# Side-chain replacements in a nanobody against an Enterobacterales toxin

The target was a toxin from Enterobacterales.

Target sequence: MATFQLTDEARQDIVDIRRFTLQKWGDAQSKSYLKRLQETLRTLADMPNLGKSRALDVAEGVLSFPYVSHMVYYQPGGKGIIILAILHQSRVPATHLATRL

Starting nanobody, numbered sequentially along the chain: EVQLVESGGGLVQPGGSLRLSCAASGFTFGYGWMSWVRQAPGKGLEWVAVINVNSSFIDYVDSVKGRFTISRDNAKKSLYLQMNSLRAEDTAVYYCAREDILESFVIDPDDLVRGQGTLVTVSS

Here is the predicted structure of the unmutated complex.
Amino acid sequence: MATFQLTDEARQDIVDIRRFTLQKWGDAQSKSYLKRLQETLRTLADMPNLGKSRALDVAEGVLSFPYVSHMVYYQPGGKGIIILAILHQSRVPATHLATRL
Amino acid sequence: EVQLVESGGGLVQPGGSLRLSCAASGFTFGYGWMSWVRQAPGKGLEWVAVINVNSSFIDYVDSVKGRFTISRDNAKKSLYLQMNSLRAEDTAVYYCAREDILESFVIDPDDLVRGQGTLVTVSS
């Protein structure tokens, strides 16, 4: 079974998402949002080609996949994928990913 | 097998300070991200603070920001929580916990691998 790995920066993004969703929607909806995000990451690990190539505007080998109001950025690696970032869709990916690559 | 042992709890007056410690053992190598969580009487677990492996990322629940400081000493396999300006609502059993960075992230504090806890009582 393919797996996903989180970079430290991607884990920071998840902590931020937990805080934001908890404040905005409360505990139950925050947990649901994050549980479905986790399921999405496992799906991407099993089928990495579901994402869109971001080679032209981010970096070679980077893929993106939308999840509700966020965008997941990842690349192949290990026994599956490496999650580089999970950013709100309003954020510019090149600016926020430049320091992570 | 992972073992986490919390200490440093006790009875303190409002405005007082306590420093909690957590000793980790049973790891082969490396430390994951570490957290403090707490459980007030009759309530569920609440996330309090988190720190990454090299202490370059630290975050807190809003109610403790500016009063609590999380830190770690990897050479001693220890995690700390300095608690200042304590309030009655900080009364809880405090637990340290480790997240596995190679598995899915942990969503519910009840699912964290944690120690037995140390009681902090803030009362006049």

All structures and binding outcomes described here were predicted by computation, not measured.

## Design 1: I101->F

In the binder's CDR3, I101 had no steady contact with the target. Its replacement by phenylalanine was expected to strengthen the complex greatly. F101 packed against target L6, R11, I14 and V15, and binder W47 gained contacts with target V15, R19 and L22, although binder I107 left target L34 and Q38. The larger ring probably reached a mostly nonpolar patch that isoleucine could not. The replacement was carried forward.

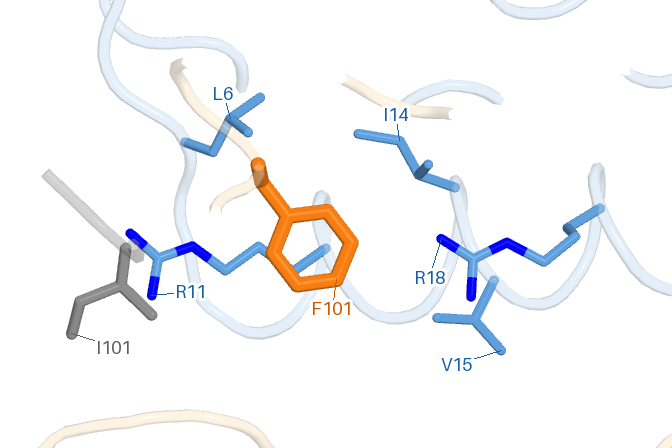
I101->F near target L6, R11, I14, V15 and R18 (blue), with the old binder laid onto the new pose, the old side chain gray and the new one orange. Throughout, dashed lines are the polar contacts of just the one model drawn; the text follows the consensus of the predictions, so the two can differ.

## Design 2: F105->Q

CDR3 residue F105 lay against target F4, L6, I14, L34, L37, Q38 and L41, and its backbone hydrogen-bonded to R18 and Q38. Compared with the best design so far, F105->Q produced far looser predicted binding. Glutamine touched only target F4, and the binder shifted. A polar amide was probably a poor substitute for a ring in such hydrophobic surroundings.

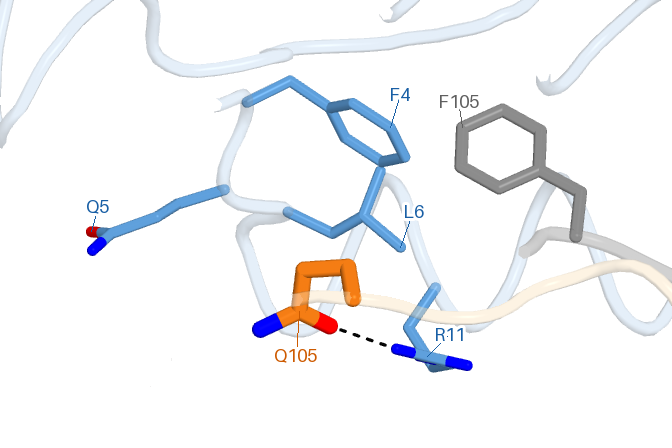
F105->Q near target F4, Q5, L6 and R11, with the old binder laid onto the new pose.

## Design 3: V106->L

V106, also in CDR3, rested on target K31, L34 and K35. With leucine there, the prediction pointed to a loss of affinity. L106 found no steady partner and binder F105 lost target L6, though binder L102 gained target I14 and Q38. The longer side chain may have fitted less well than compact valine, rearranging the loop.

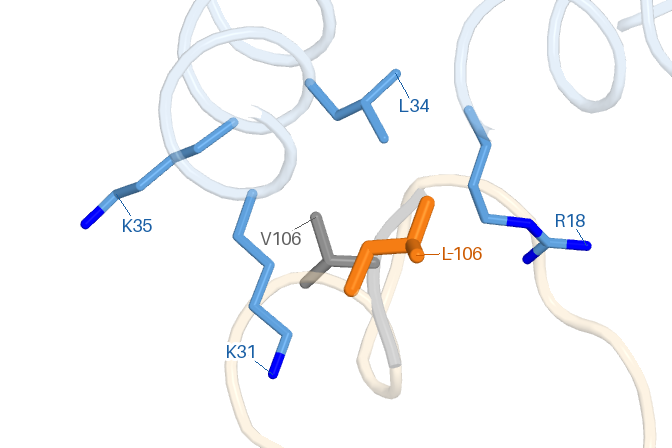
V106->L beside target R18, K31, L34 and K35.

## Design 4: F57->N

F57 in CDR2 covered target Q12 and V15. If it were replaced by asparagine, the prediction indicated, binding would be severely compromised. N57 hydrogen-bonded to target Q12 but no longer reached V15. The pose moved, and binder W47 parted from target V15 and R19. The new polar bond apparently could not make up for the lost nonpolar cover on this helix.

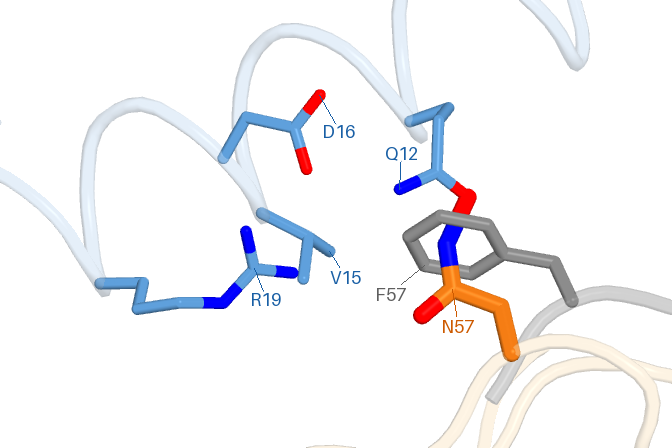
F57->N beside target Q12, V15, D16 and R19.

## Design 5: V106->R

This design put arginine in place of the CDR3 valine that touched target K31, L34 and K35. Once V106->R was introduced, the nanobody became a weaker binder in the model. R106 only grazed target Q38, while binder F105 lost target F4 and L6 and its backbone bond to R18. As with leucine, a longer side chain seemed to disturb the loop, and repulsion from the target lysines may have contributed.

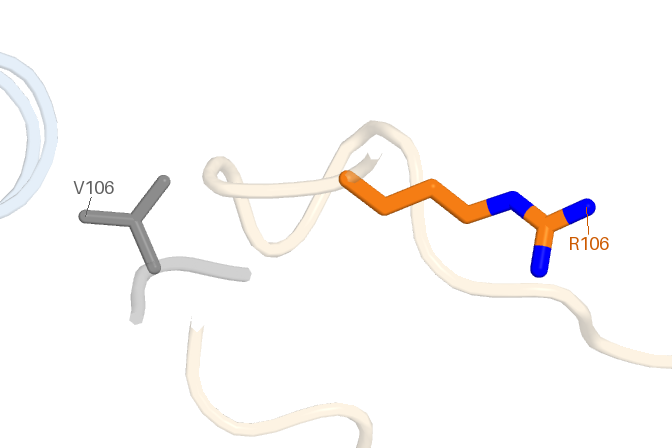
V106->R, with the old binder laid onto the new pose and no target residue near enough to draw.

## Design 6: W33->E

W33 in CDR1 lay against target R11 and Q12. Under W33->E, predicted affinity fell steeply. The variant could not be placed on the target with confidence, so its contacts were unknown. Loss of the broad indole surface, together with a negative charge near target D8, was a plausible cause.

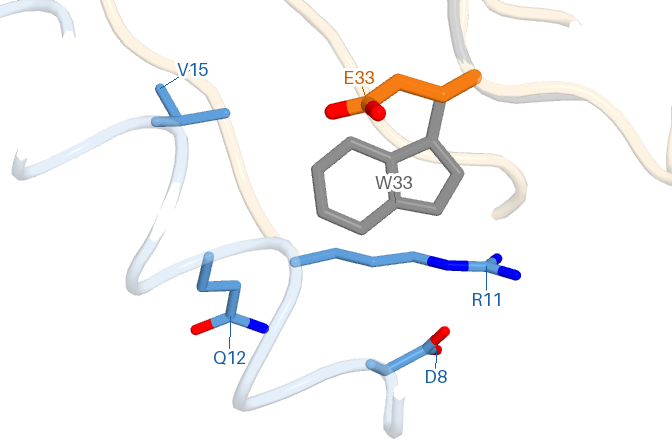
W33->E laid onto the earlier design's pose, near target D8, R11, Q12 and V15.

## Design 7: E99->D

E99 in CDR3 formed a salt bridge with target R18. Shortening it to aspartate was expected to weaken the complex. D99 made no lasting contact, and binder W47 came away from target V15, R19 and L22. Since the charge was unchanged, the bridge probably depended on the reach of glutamate's extra methylene group.

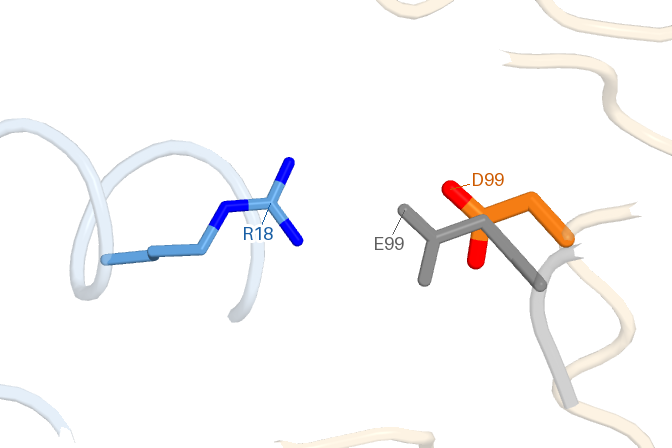
E99->D beside target R18.

## Design 8: S35->K

S35 in CDR1 made only slight contact with target R18. Relative to the best design so far, S35->K gave much looser computed binding. No reliable arrangement of the complex emerged. A long, positive side chain may have been too bulky for this position and repelled by the target arginine.

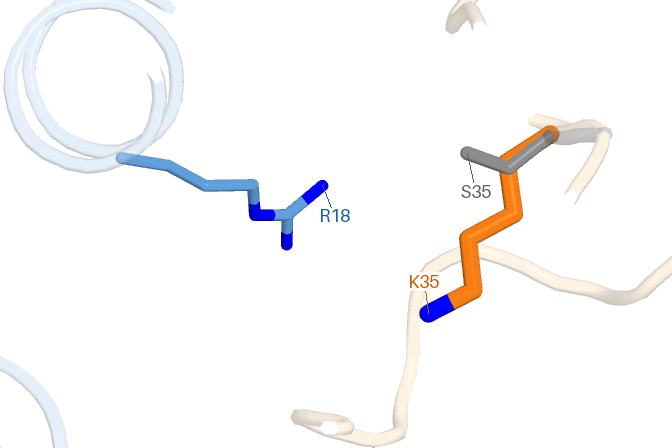
S35->K laid onto the earlier design's pose, near target R18.

## Design 9: D108->E

At this stage, CDR3 residue D108 had no consistent partner on the target. Lengthening it to glutamate carried a predicted loss of affinity. E108 packed against target K31 and formed a salt bridge with it, but binder E99 lost its bridge to target R18, and binder W47 lost target R19 and L22. The new ion pair may have come at the expense of more useful contacts.

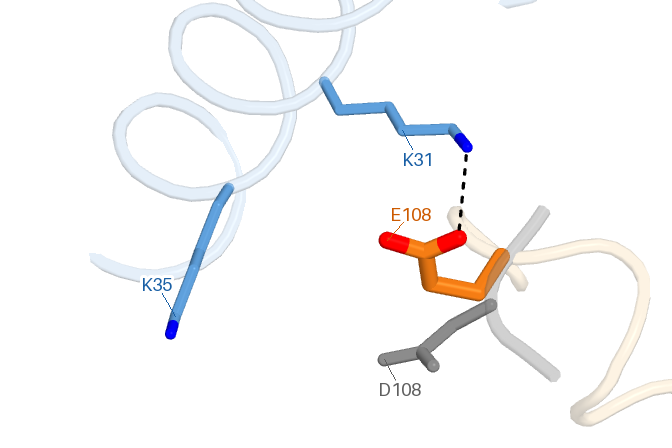
D108->E beside target K31 and K35.

## Design 10: L102->G

L102 in CDR3 merely brushed target F4, Q38 and R42. If it were reduced to glycine, binding was predicted to improve. G102 itself scarcely met target F4, but binder D62 and S104 gained hydrogen bonds to target Q23 and Q38, respectively, and binder I107 reached target K31. Binder W47 and F101 gave up some packing. Glycine perhaps let the loop settle by adding flexibility and removing little-used bulk. The replacement was carried forward alongside F101.

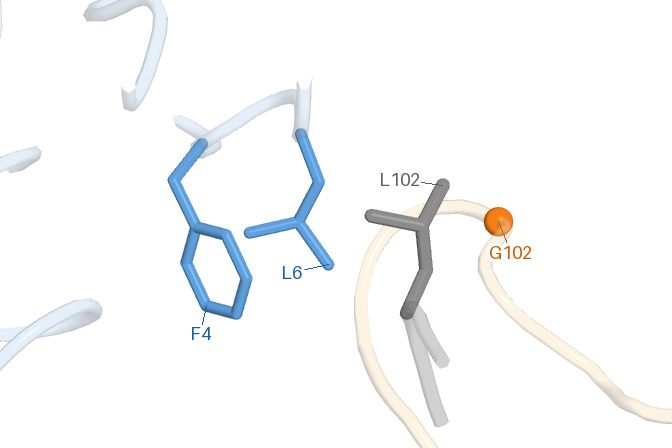
L102->G beside target F4 and L6.

## Design 11: W33->R

In the best design so far, binder W33 hydrogen-bonded to target D8 and packed against D8, R11 and Q12. Once arginine took its place, the modelled binding became weaker. R33 formed a salt bridge with target D8 and hydrogen bonds to its backbone and to Q12, but lay close to the positive R11. The pose shifted, moving binder F57 from target V15 to D8 and E9. Charge repulsion and loss of the flat ring probably outweighed the new bonds.

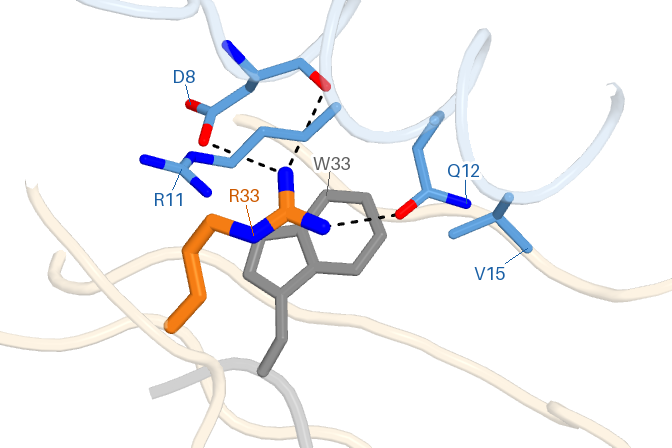
W33->R beside target D8, R11, Q12 and V15.

## Design 12: F105->Y

Binder F105 now sat against target I14, L34 and Q38, with its backbone bonded to Q38. Under F105->Y, computed affinity dropped sharply. Tyrosine touched target L6 and I14 but lost L34 and Q38, and the hydrogen bonds from binder N52 to target D8 and binder S104 to target Q38 disappeared. The hydrophobic site seemed unable to accept the added hydroxyl without displacing the ring.

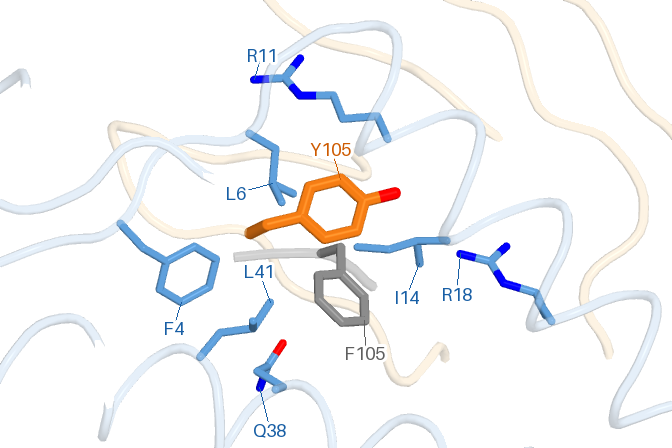
F105->Y among target F4, L6, R11, I14, R18, Q38 and L41.

## Design 13: I107->M

I107 in CDR3 lay along a target helix, touching K31, L34, K35 and Q38. For methionine, the prediction signalled a large loss of affinity. M107 kept these contacts except K31, and binder S104 lost its bond to target Q38. Branched isoleucine may have held the loop more firmly, but these modest changes did not explain the size of the loss.

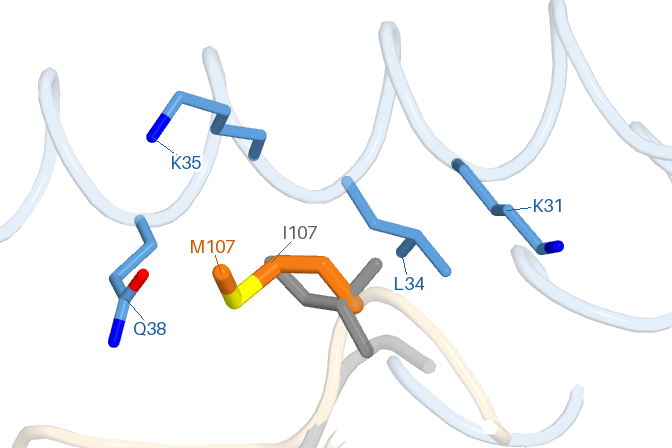
I107->M beside target K31, L34, K35 and Q38.

## Design 14: F105->M

Here methionine replaced the CDR3 ring that contacted target I14, L34 and Q38. If this replacement were made, the model suggested, binding would suffer greatly. M105 retained target I14 and Q38, including the backbone bond, but lost L34, while binder S104 and I107 both lost target Q38. Taken with glutamine and tyrosine, this implied that the site favored both the shape and the nonpolar character of phenylalanine.

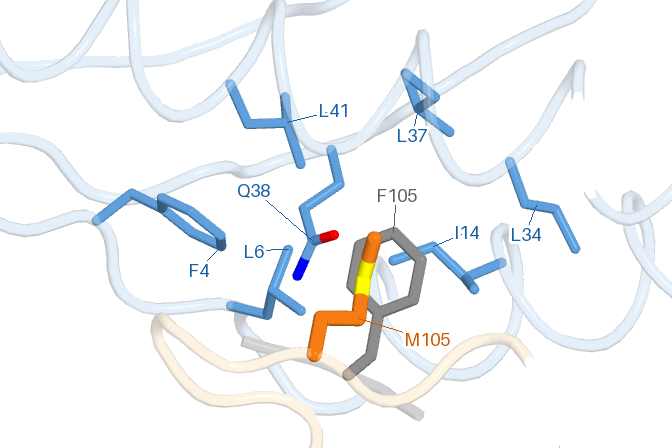
F105->M among target F4, L6, I14, L34, L37, Q38 and L41.

## Design 15: N52->E

N52 in CDR2 hydrogen-bonded to target D8. With N52->E introduced, the nanobody was predicted to be a far weaker binder. Its position on the target was too uncertain for contacts to be assigned. The likely difficulty was that a hydrogen-bond donor had become a carboxylate facing another carboxylate.

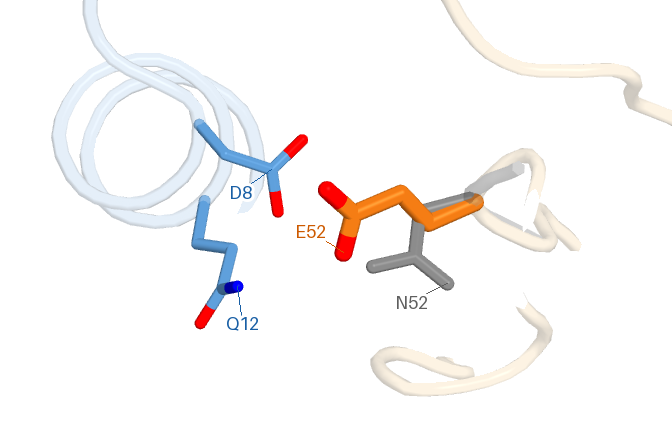
N52->E laid onto the earlier design's pose, near target D8 and Q12.

## Design 16: S104->Y

S104 in CDR3 hydrogen-bonded to target Q38 and R42. Under S104->Y, predicted affinity stayed about the same. Tyrosine only skimmed target F4, Q38 and R42, while binder F105 gained target L37 and binder I107 lost target Q38. Either the serine's bonds contributed little or the altered packing made up for them. Serine was retained.

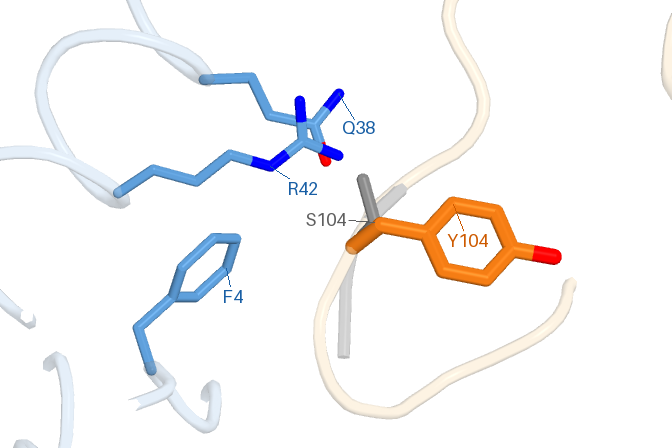
S104->Y beside target F4, Q38 and R42.

## Design 17: W33->E

Glutamate was tried again at binder position 33, now with G102 present and the tryptophan touching target D8, R11 and Q12. The replacement was expected to weaken the complex greatly. As before, no dependable pose was obtained. Both glutamate and arginine removed the indole, but glutamate probably fared worse because it would also repel target D8.

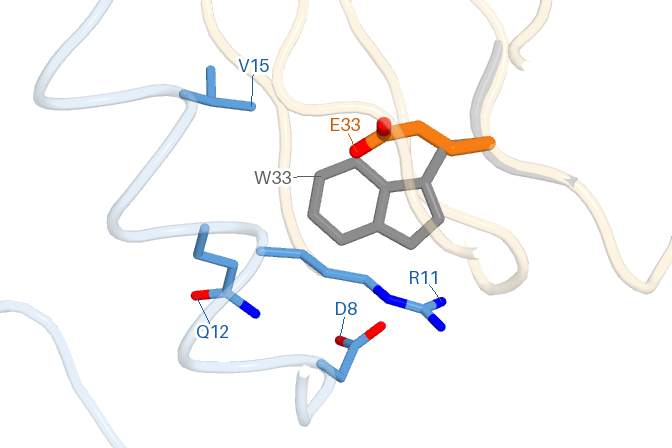
W33->E laid onto the earlier design's pose, with target D8, R11, Q12 and V15 shown.

## Design 18: D108->T

In the best design so far, binder D108 packed against target K31 and formed a salt bridge with it. Compared with that design, D108->T produced tighter predicted binding. Threonine kept the packing without the bridge, binder F101 regained target L6, and binder I107 lost target Q38. Together with the glutamate variant, this suggested that pairing charges with K31 was worth little, and that a small neutral residue suited the loop better. The replacement was carried forward.

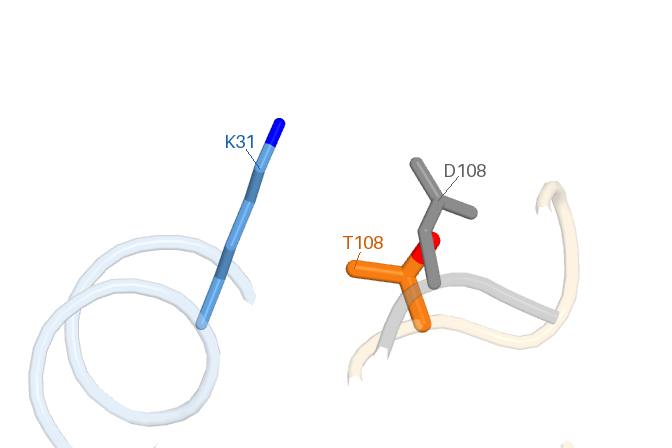
D108->T beside target K31.

## I101->F, L102->G and D108->T together

Design 18, which combined these three replacements, was the best overall. Its predicted binding was far better than that of the starting nanobody, and its interface was modelled with confidence.

Final sequence: EVQLVESGGGLVQPGGSLRLSCAASGFTFGYGWMSWVRQAPGKGLEWVAVINVNSSFIDYVDSVKGRFTISRDNAKKSLYLQMNSLRAEDTAVYYCAREDFGESFVITPDDLVRGQGTLVTVSS

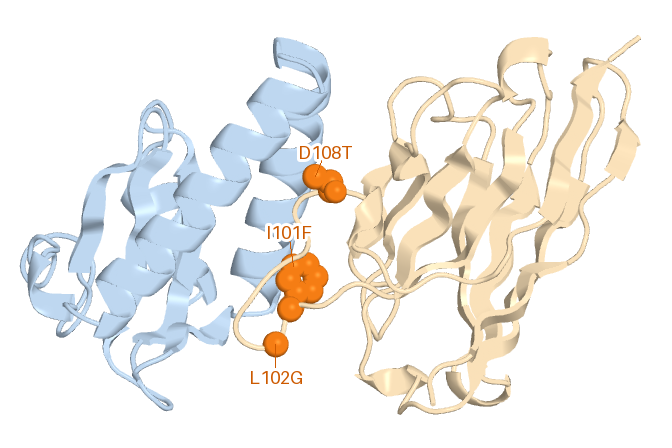
The whole final complex, with the target pale blue, the binder pale orange and the side chains that differ from the start as orange spheres.

## What the predictions favored

The predictions favored a CDR3 that presented well-fitted nonpolar side chains. Phenylalanine at binder position 101 reached target L6 and R11, phenylalanine at 105 sat among target L6, I14, L34, L37 and Q38, and isoleucine at 107 lay on target K31, L34 and K35. Methionine was a poor substitute at 105 and 107, as were tyrosine and glutamine at 105. The neighboring binder positions did best with small residues: glycine at 102, valine at 106 and threonine at 108. Position 104 tolerated either serine or tyrosine.

Along the target helix bearing D8, Q12, V15 and R18, the preferred binder had tryptophan at 33 and phenylalanine at 57 for aromatic packing, asparagine at 52 to bond with D8, and glutamate at 99 to reach R18. The predictions argued against shortening that glutamate, placing acids at binder positions 33 or 52 near target D8, and placing long basic side chains at 33, 35 or 106 near the target's own positive charges. New hydrogen bonds or salt bridges were not favored when they displaced the aromatic rings at 33 and 57.